Scientist: The target is a bacterial HicB family protein: MLEYKGYVGTVEPDEGAFIGRVVGLRDVITFEGETYREVEQAFRDSIDDYLAFCAERGEQPDRTFKGRIPLRLTPEVHRRAAARAEAEGLSLNQWIAKRIEAAVARP

The starting binder is a nanobody, numbered sequentially: EVQLVESGGGVVQPGGSLRLSCVASRIISYFSSMAWYRQTPGNQRDWLATIQTVVAANYADSVKGRFTVSRDNAKNTVYLQMNSLRPEDTALYYCRDGATRYWGQGTLVTVSS

The two are predicted to dock like this:
Amino acid sequence: MLEYKGYVGTVEPDEGAFIGRVVGLRDVITFEGETYREVEQAFRDSIDDYLAFCAERGEQPDRTFKGRIPLRLTPEVHRRAAARAEAEGLSLNQWIAKRIEAAVARP
Amino acid sequence: EVQLVESGGGVVQPGGSLRLSCVASRIISYFSSMAWYRQTPGNQRDWLATIQTVVAANYADSVKGRFTVSRDNAKNTVYLQMNSLRPEDTALYYCRDGATRYWGQGTLVTVSS
Repeated sequence: MLEYKGYVGTVEPDEGAFIGRVVGLRDVITFEGETYREVEQAFRDSIDDYLAFCAERGEQPDRTFKGRIPLRLTPEVHRRAAARAEAEGLSLNQWIAKRIEAAVARP
Repeated sequence: EVQLVESGGGVVQPGGSLRLSCVASRIISYFSSMAWYRQTPGNQRDWLATIQTVVAANYADSVKGRFTVSRDNAKNTVYLQMNSLRPEDTALYYCRDGATRYWGQGTLVTVSS
């Protein structure tokens, strides 16, 4: 998983090379390279090119993630999360966000 | 469905130049990468070059400095300028849309004296 200037990219092997895509955008941004290091650089270059293109035309670049998601839980998980949040002095939303933050920080 | 049509292939002497074109049947995303590959019989396709929106391009080591990829989004066309051609560049050349991963039908380049 690649990250650059607030954009996230995924990479997979394809046809003897690596192909990547920026996730979470309406605009489709893809990139390729022979090695993982080359495709990582291609990711960064693609983002810089995209941003420069948008700026030159006075257009707003598509934003990747705004921090809002719809979430559906089983009634049991919902109840248990709410109880944990209350015990910690947090809103349910704050508690969930804290748990997700901890989870994505782990390797 | 996007259709990609490559053209410009032919027979050229070593050291010569050719310019390949790839025309898309409909407007592709300006931000989708467009790539060139080549294939010799019995082998997998080899990636050669990719171009992003305007400027960002990258190349396989085997063609770096000899091949240049460019695009004209007004014509839905991507180009591959091939200079200093060698016999080992003889292959069927394909373009590919990175977003849909569709292939063109290919155009044959033969480098022979």

Where do they meet?

Colleague: On an acidic surface spanning the target's strands, loops and a helix bearing D49 and F53. Nothing here has been made or tested; structures and binding effects alike are predictions. Each variant changes the nanobody and is compared with the parent, the best design so far.

Scientist: T53 in CDR2 hydrogen-bonds through its backbone to target D49, while G98 in CDR3 grazes the target's strands. Can T53→P with G98→L out-bind the parent?

Colleague: No, it is predicted to fall far short, with no reliable placement. Proline lacks a backbone NH and leucine adds bulk, so either could be responsible.

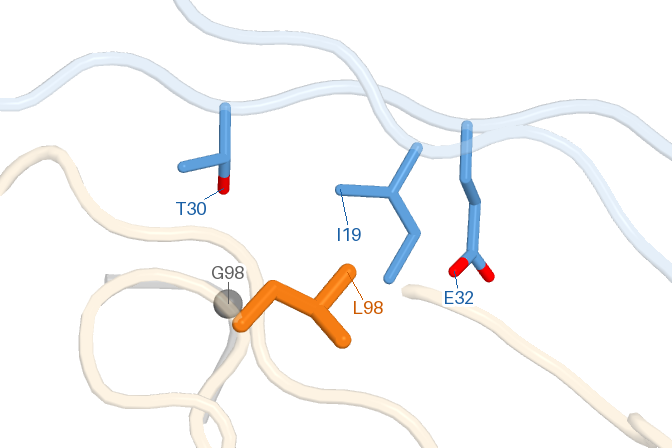
G98→L near target I19, T30 and E32, with the old side chain gray, the new one orange and target residues blue. Only one of the repeated predictions is pictured each time, with dashes for its possible hydrogen bonds; a bond that most other predictions lack is treated as absent in the text.

Scientist: F31 in CDR1 rests against target D27, I29, Y50 and F53; R96 in CDR3 forms a salt bridge with target D14. Is F31→I with R96→H an upgrade?

Colleague: No, a large predicted downgrade, leaving the pose uncertain. Losing the aromatic ring, the positive charge or both may explain it.

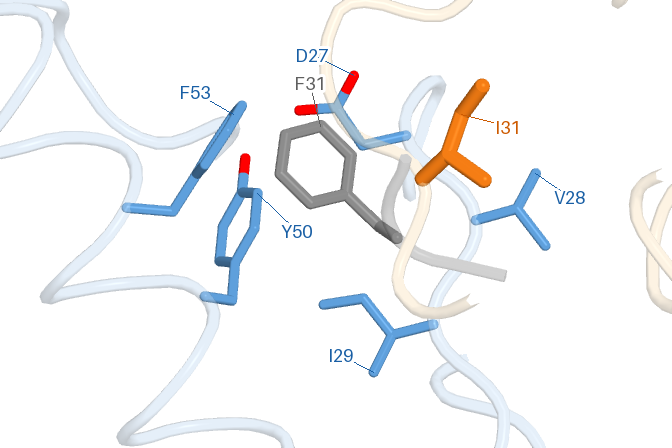
F31→I with target D27, I29, Y50 and F53.

Scientist: S33 in CDR1 hydrogen-bonds to target T30 and E32. True or false: S33→A changes binding very little.

Colleague: False; predicted binding deteriorates, and no dependable pose emerges. Alanine removes only the hydroxyl, suggesting that its hydrogen bonds matter.

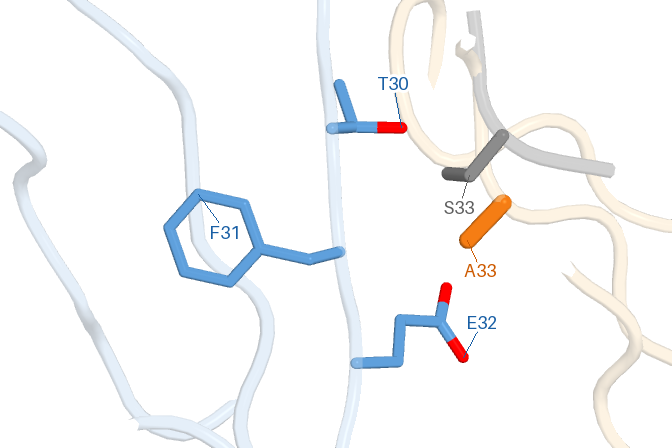
S33→A with target T30, F31 and E32.

Scientist: In CDR3, G98 skims the target, and R101 pairs with target E12 and lies against I19. Should G98→F with R101→K be considered a gain-of-binding variant?

Colleague: No, it is expected to lose binding, and its placement is unclear. Lysine keeps the charge, so its shorter reach or phenylalanine's bulk may be the trouble.

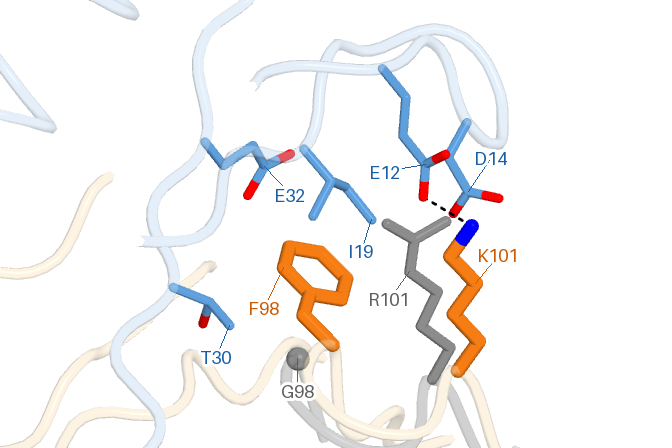
G98→F and R101→K with target E12, I19, T30 and E32.

Scientist: S33 and CDR2's T50 both hydrogen-bond to target E32. Can S33→I with T50→E out-bind the parent?

Colleague: No, it falls far short in the prediction, without a settled pose. Both hydroxyls disappear, and the new glutamate would probably repel target E32.

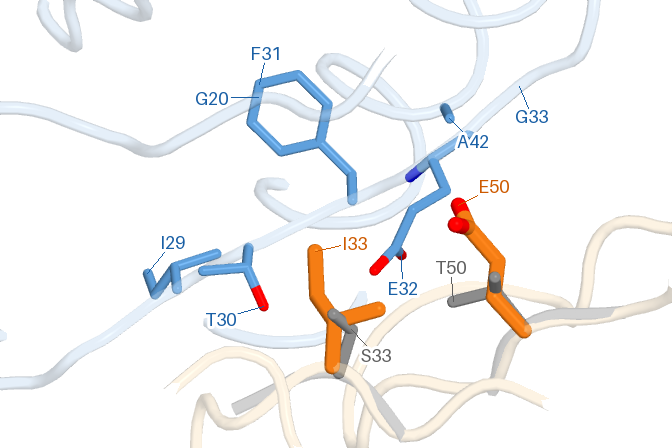
S33→I and T50→E, laid onto the parent's pose, near target T30 and E32.

Scientist: A35 in CDR1 only brushes target E32. Is A35→R an upgrade?

Colleague: No, a predicted downgrade with no trustworthy pose. The charge looks complementary, but there may be no room for arginine.

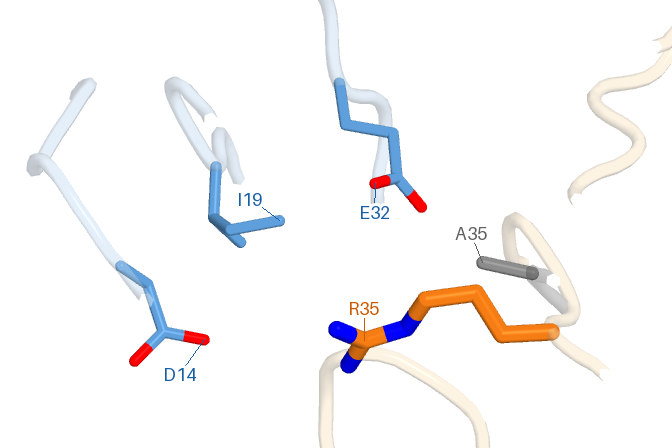
A35→R with target D14, I19 and E32.

Scientist: N58 in CDR2 hydrogen-bonds to target E32's backbone, and R101 pairs with target E12. True or false: N58→A with R101→S changes binding very little.

Colleague: False; modelled binding deteriorates and the pose becomes doubtful. Both side chains lose the groups that made those bonds, so their effects can't be separated.

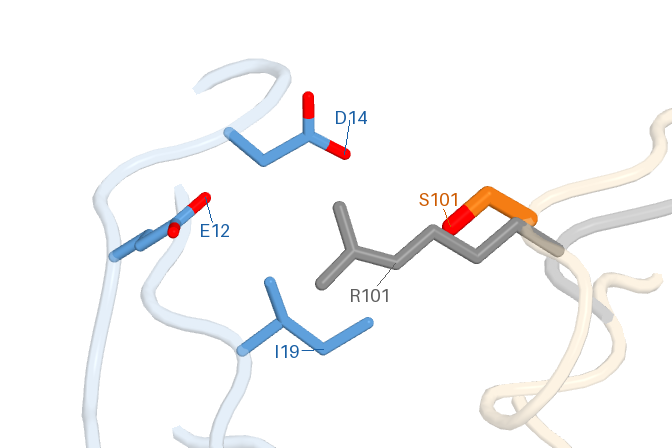
R101→S with target E12, D14 and I19.

Scientist: CDR1's Y30 and CDR2's V54 both lean on target F53, and V54's backbone bonds to target D49. Should Y30→I with V54→A be considered a gain-of-binding variant?

Colleague: Yes, it gains predicted binding and becomes the parent. I30 still meets target F53, while A54 gives up that contact but keeps the backbone bond. The contacts don't explain the gain or show which substitution earns it.

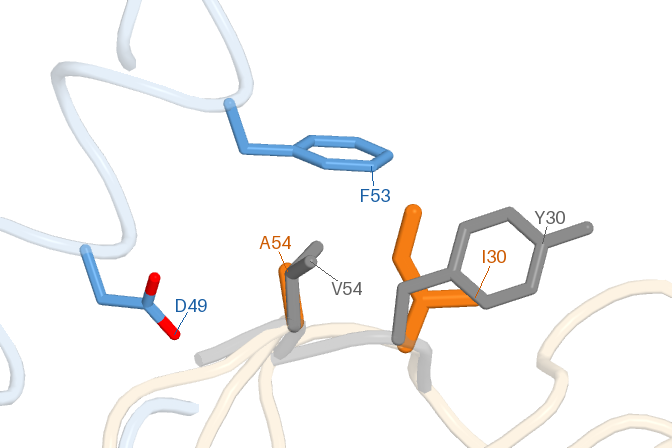
V54→A and Y30→I with target D49 and F53.

Scientist: Now I30 lies against target F53. Can I30→R out-bind this parent?

Colleague: No, it is computed to fall short. R30 keeps that contact and forms a salt bridge with target D49, but binder S32 loses its backbone bond to target V28. Reaching D49 may pull CDR1 out of position.

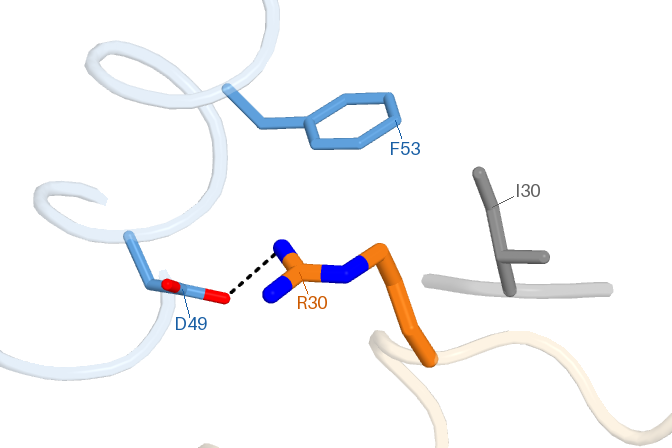
I30→R with target D49 and F53.

Scientist: R101 contacts target E12 and I19. Is R101→Y an upgrade?

Colleague: No, a downgrade in the model. Tyrosine still covers target I19, but the salt bridge goes, as does binder S33's bond to target E32. Packing apparently can't replace charge here.

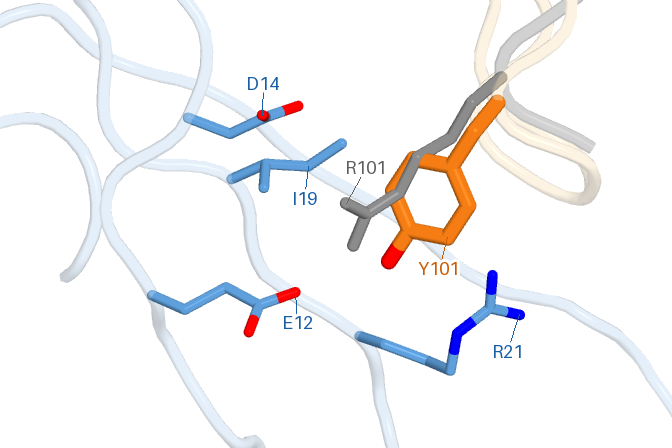
R101→Y with target E12, D14 and I19.

Scientist: T53 bonds to target D49 and touches F53; G98 makes only glancing contact. True or false: T53→M with G98→Q changes binding very little.

Colleague: False; predicted binding deteriorates. Q98 nestles against target I19, T30 and E32, hydrogen-bonding to the last, and M53 still touches target F53. However, binder positions 53 and 54 lose their backbone bonds to target D49, which may outweigh the additions.

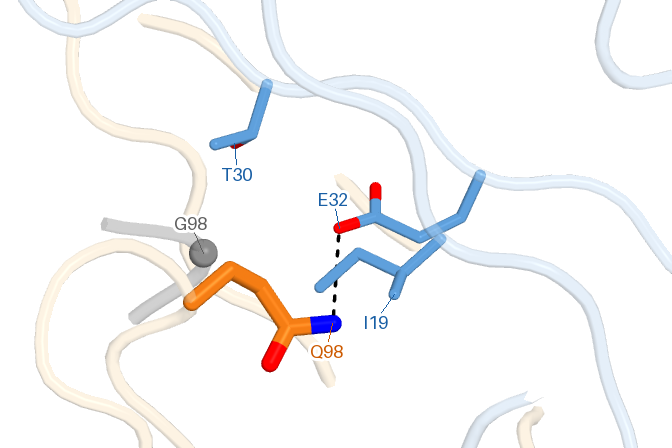
G98→Q with target I19, T30 and E32.

Scientist: A35 lightly touches target E32, while CDR2's A56 sits against target D49 and bonds to it through the backbone. Should A35→K with A56→N be considered a gain-of-binding variant?

Colleague: No, the predicted loss is large, with no convincing placement. Either larger residue could crowd the interface, as arginine at 35 may have.

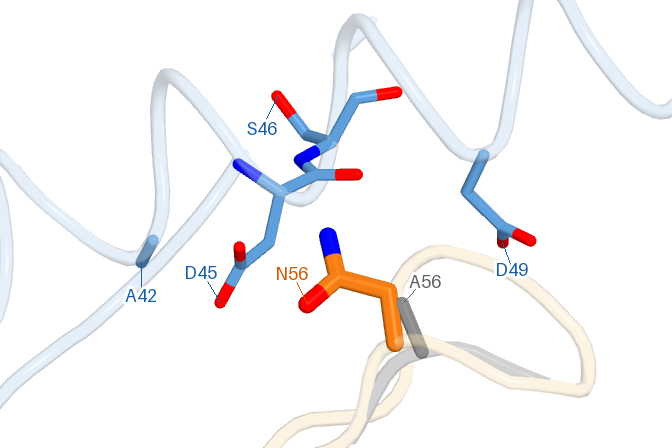
A56→N, laid onto the parent's pose, near target D45, S46 and D49.

Scientist: F31 nestles among target D27, Y50 and F53, and G98 skims the strands. Can F31→Y with G98→L out-bind the parent?

Colleague: No, it is expected to fall far short, and its pose is unresolved. G98→L also featured in an earlier steep loss, so tyrosine's hydroxyl can't be singled out.

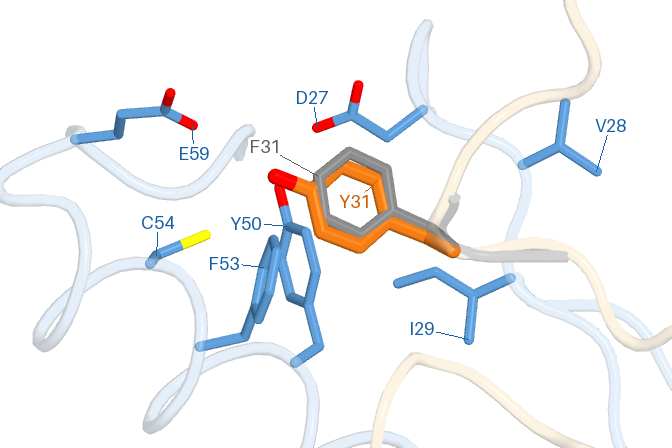
F31→Y with target D27, Y50 and F53.

Scientist: I30 and T53 both touch target F53, and T53's backbone bonds to target D49. Is I30→R with T53→I an upgrade?

Colleague: Yes, a predicted upgrade, and both are carried forward. I53 keeps threonine's contacts, while R30 now pairs with target E59 rather than D49. Since I30→R alone fared worse, isoleucine makes the difference in this pairing, perhaps by fitting target F53 better and redirecting the arginine.

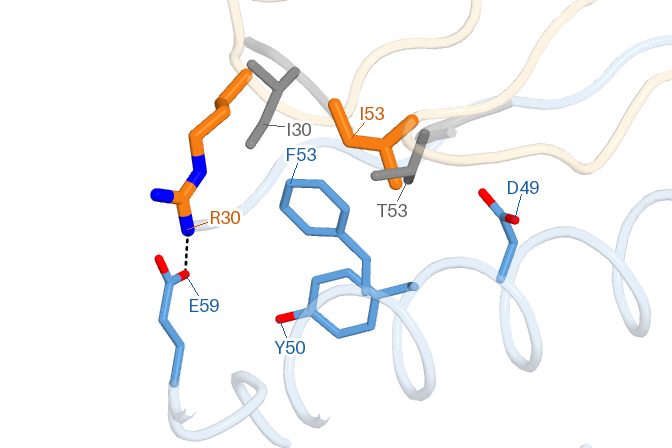
T53→I and I30→R with target D49, F53 and E59.

Scientist: F31 now also reaches target C54, and its CDR1 neighbor S32 bonds backbone to backbone with target V28. True or false: F31→W with S32→N changes binding very little.

Colleague: False; computed binding deteriorates sharply, with no credible pose. Tryptophan may overfill the space, or asparagine may disturb the loop.

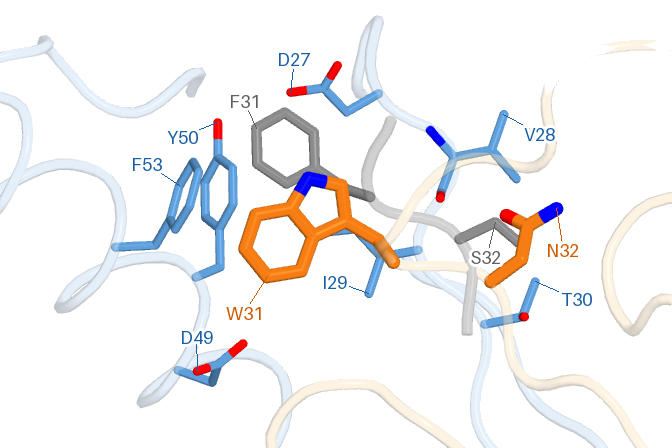
F31→W and S32→N with target D27, V28, Y50 and F53.

Scientist: V55 in CDR2 contacts target D49 through a backbone hydrogen bond. Should V55→G be considered a gain-of-binding variant?

Colleague: Yes, it gains modelled binding and becomes the parent. The bond survives, binder F31 trades target C54 for I29, and R101 adds a salt bridge to target D14. Glycine may let the loop turn around D49 with less strain.

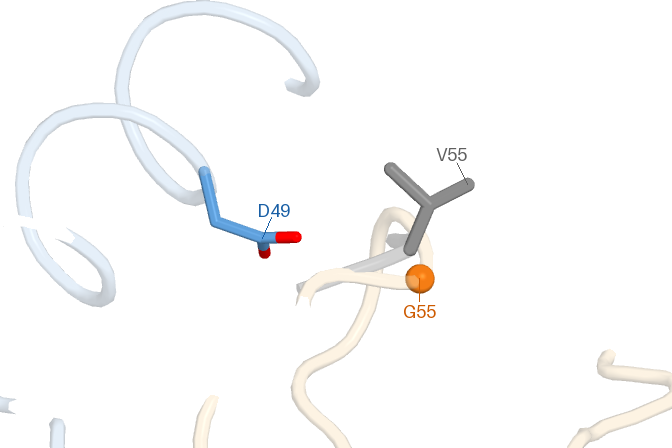
V55→G with target D49.

Scientist: S32 still has its backbone bond to target V28. Can S32→P out-bind the parent?

Colleague: No, it is predicted to fall short. Proline touches target V28 but loses the bond, probably because it has no NH to donate. Binder S33 also loses its bond to target E32, and a new salt bridge from R30 to target D27 doesn't compensate.

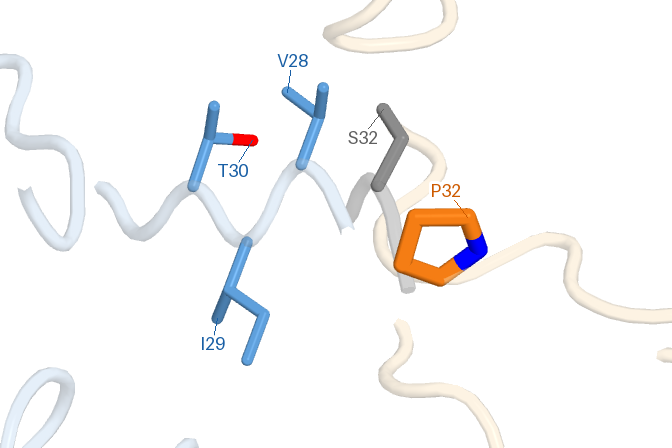
S32→P with target V28, I29 and T30.

Scientist: I53 bonds to target D49 and rests on F53; G98 grazes target I19, T30 and E32. Is I53→G with G98→S an upgrade?

Colleague: No, a large predicted downgrade. S98 hydrogen-bonds to target T30, but G53 loses the hold on target F53 and scarcely reaches D49. Binder R30 and S32 also lose their links to target E59 and V28. The missing isoleucine is a plausible cause, though serine may contribute.

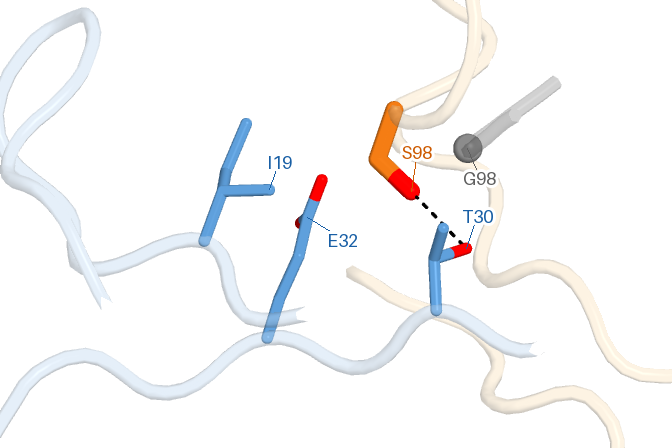
G98→S with target I19, T30 and E32.

Scientist: Which design comes out best overall?

Colleague: The one carrying Y30→R, T53→I, V54→A and V55→G. It is predicted to bind far better than the start, with a confidently modelled interface: EVQLVESGGGVVQPGGSLRLSCVASRIISRFSSMAWYRQTPGNQRDWLATIQIAGAANYADSVKGRFTVSRDNAKNTVYLQMNSLRPEDTALYYCRDGATRYWGQGTLVTVSS

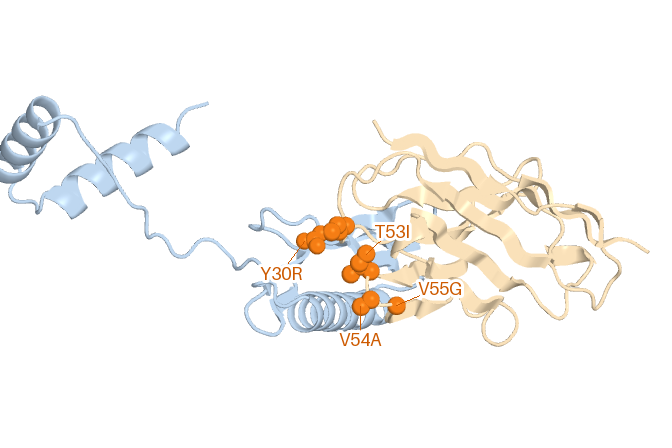
The final complex, target pale blue and binder pale orange, with side chains that differ from the start as orange spheres.

Scientist: So what does this target want from a binder?

Colleague: The predictions favor a CDR2 whose backbone at 53 to 56 hydrogen-bonds to target D49, with isoleucine at 53 against target F53 and small residues after it. In CDR1, they favor phenylalanine at 31 beside target Y50 and F53, a free backbone NH at 32 for target V28, and serine at 33 bonding to target T30 and E32. Binder T50 and N58 also hold target E32, though neither is changed alone.

Positive charge is favored in particular places: binder R96 and R101 by target D14 and E12, and R30 by target E59 when accompanied by I53.

The predictions argue against proline at 32, long side chains at 35 and removing the charge at 101. Every replacement of binder G98 also fares worse, although always alongside another substitution. Above all, they discourage buying a new side-chain contact at the cost of the backbone bonds to target V28 and D49.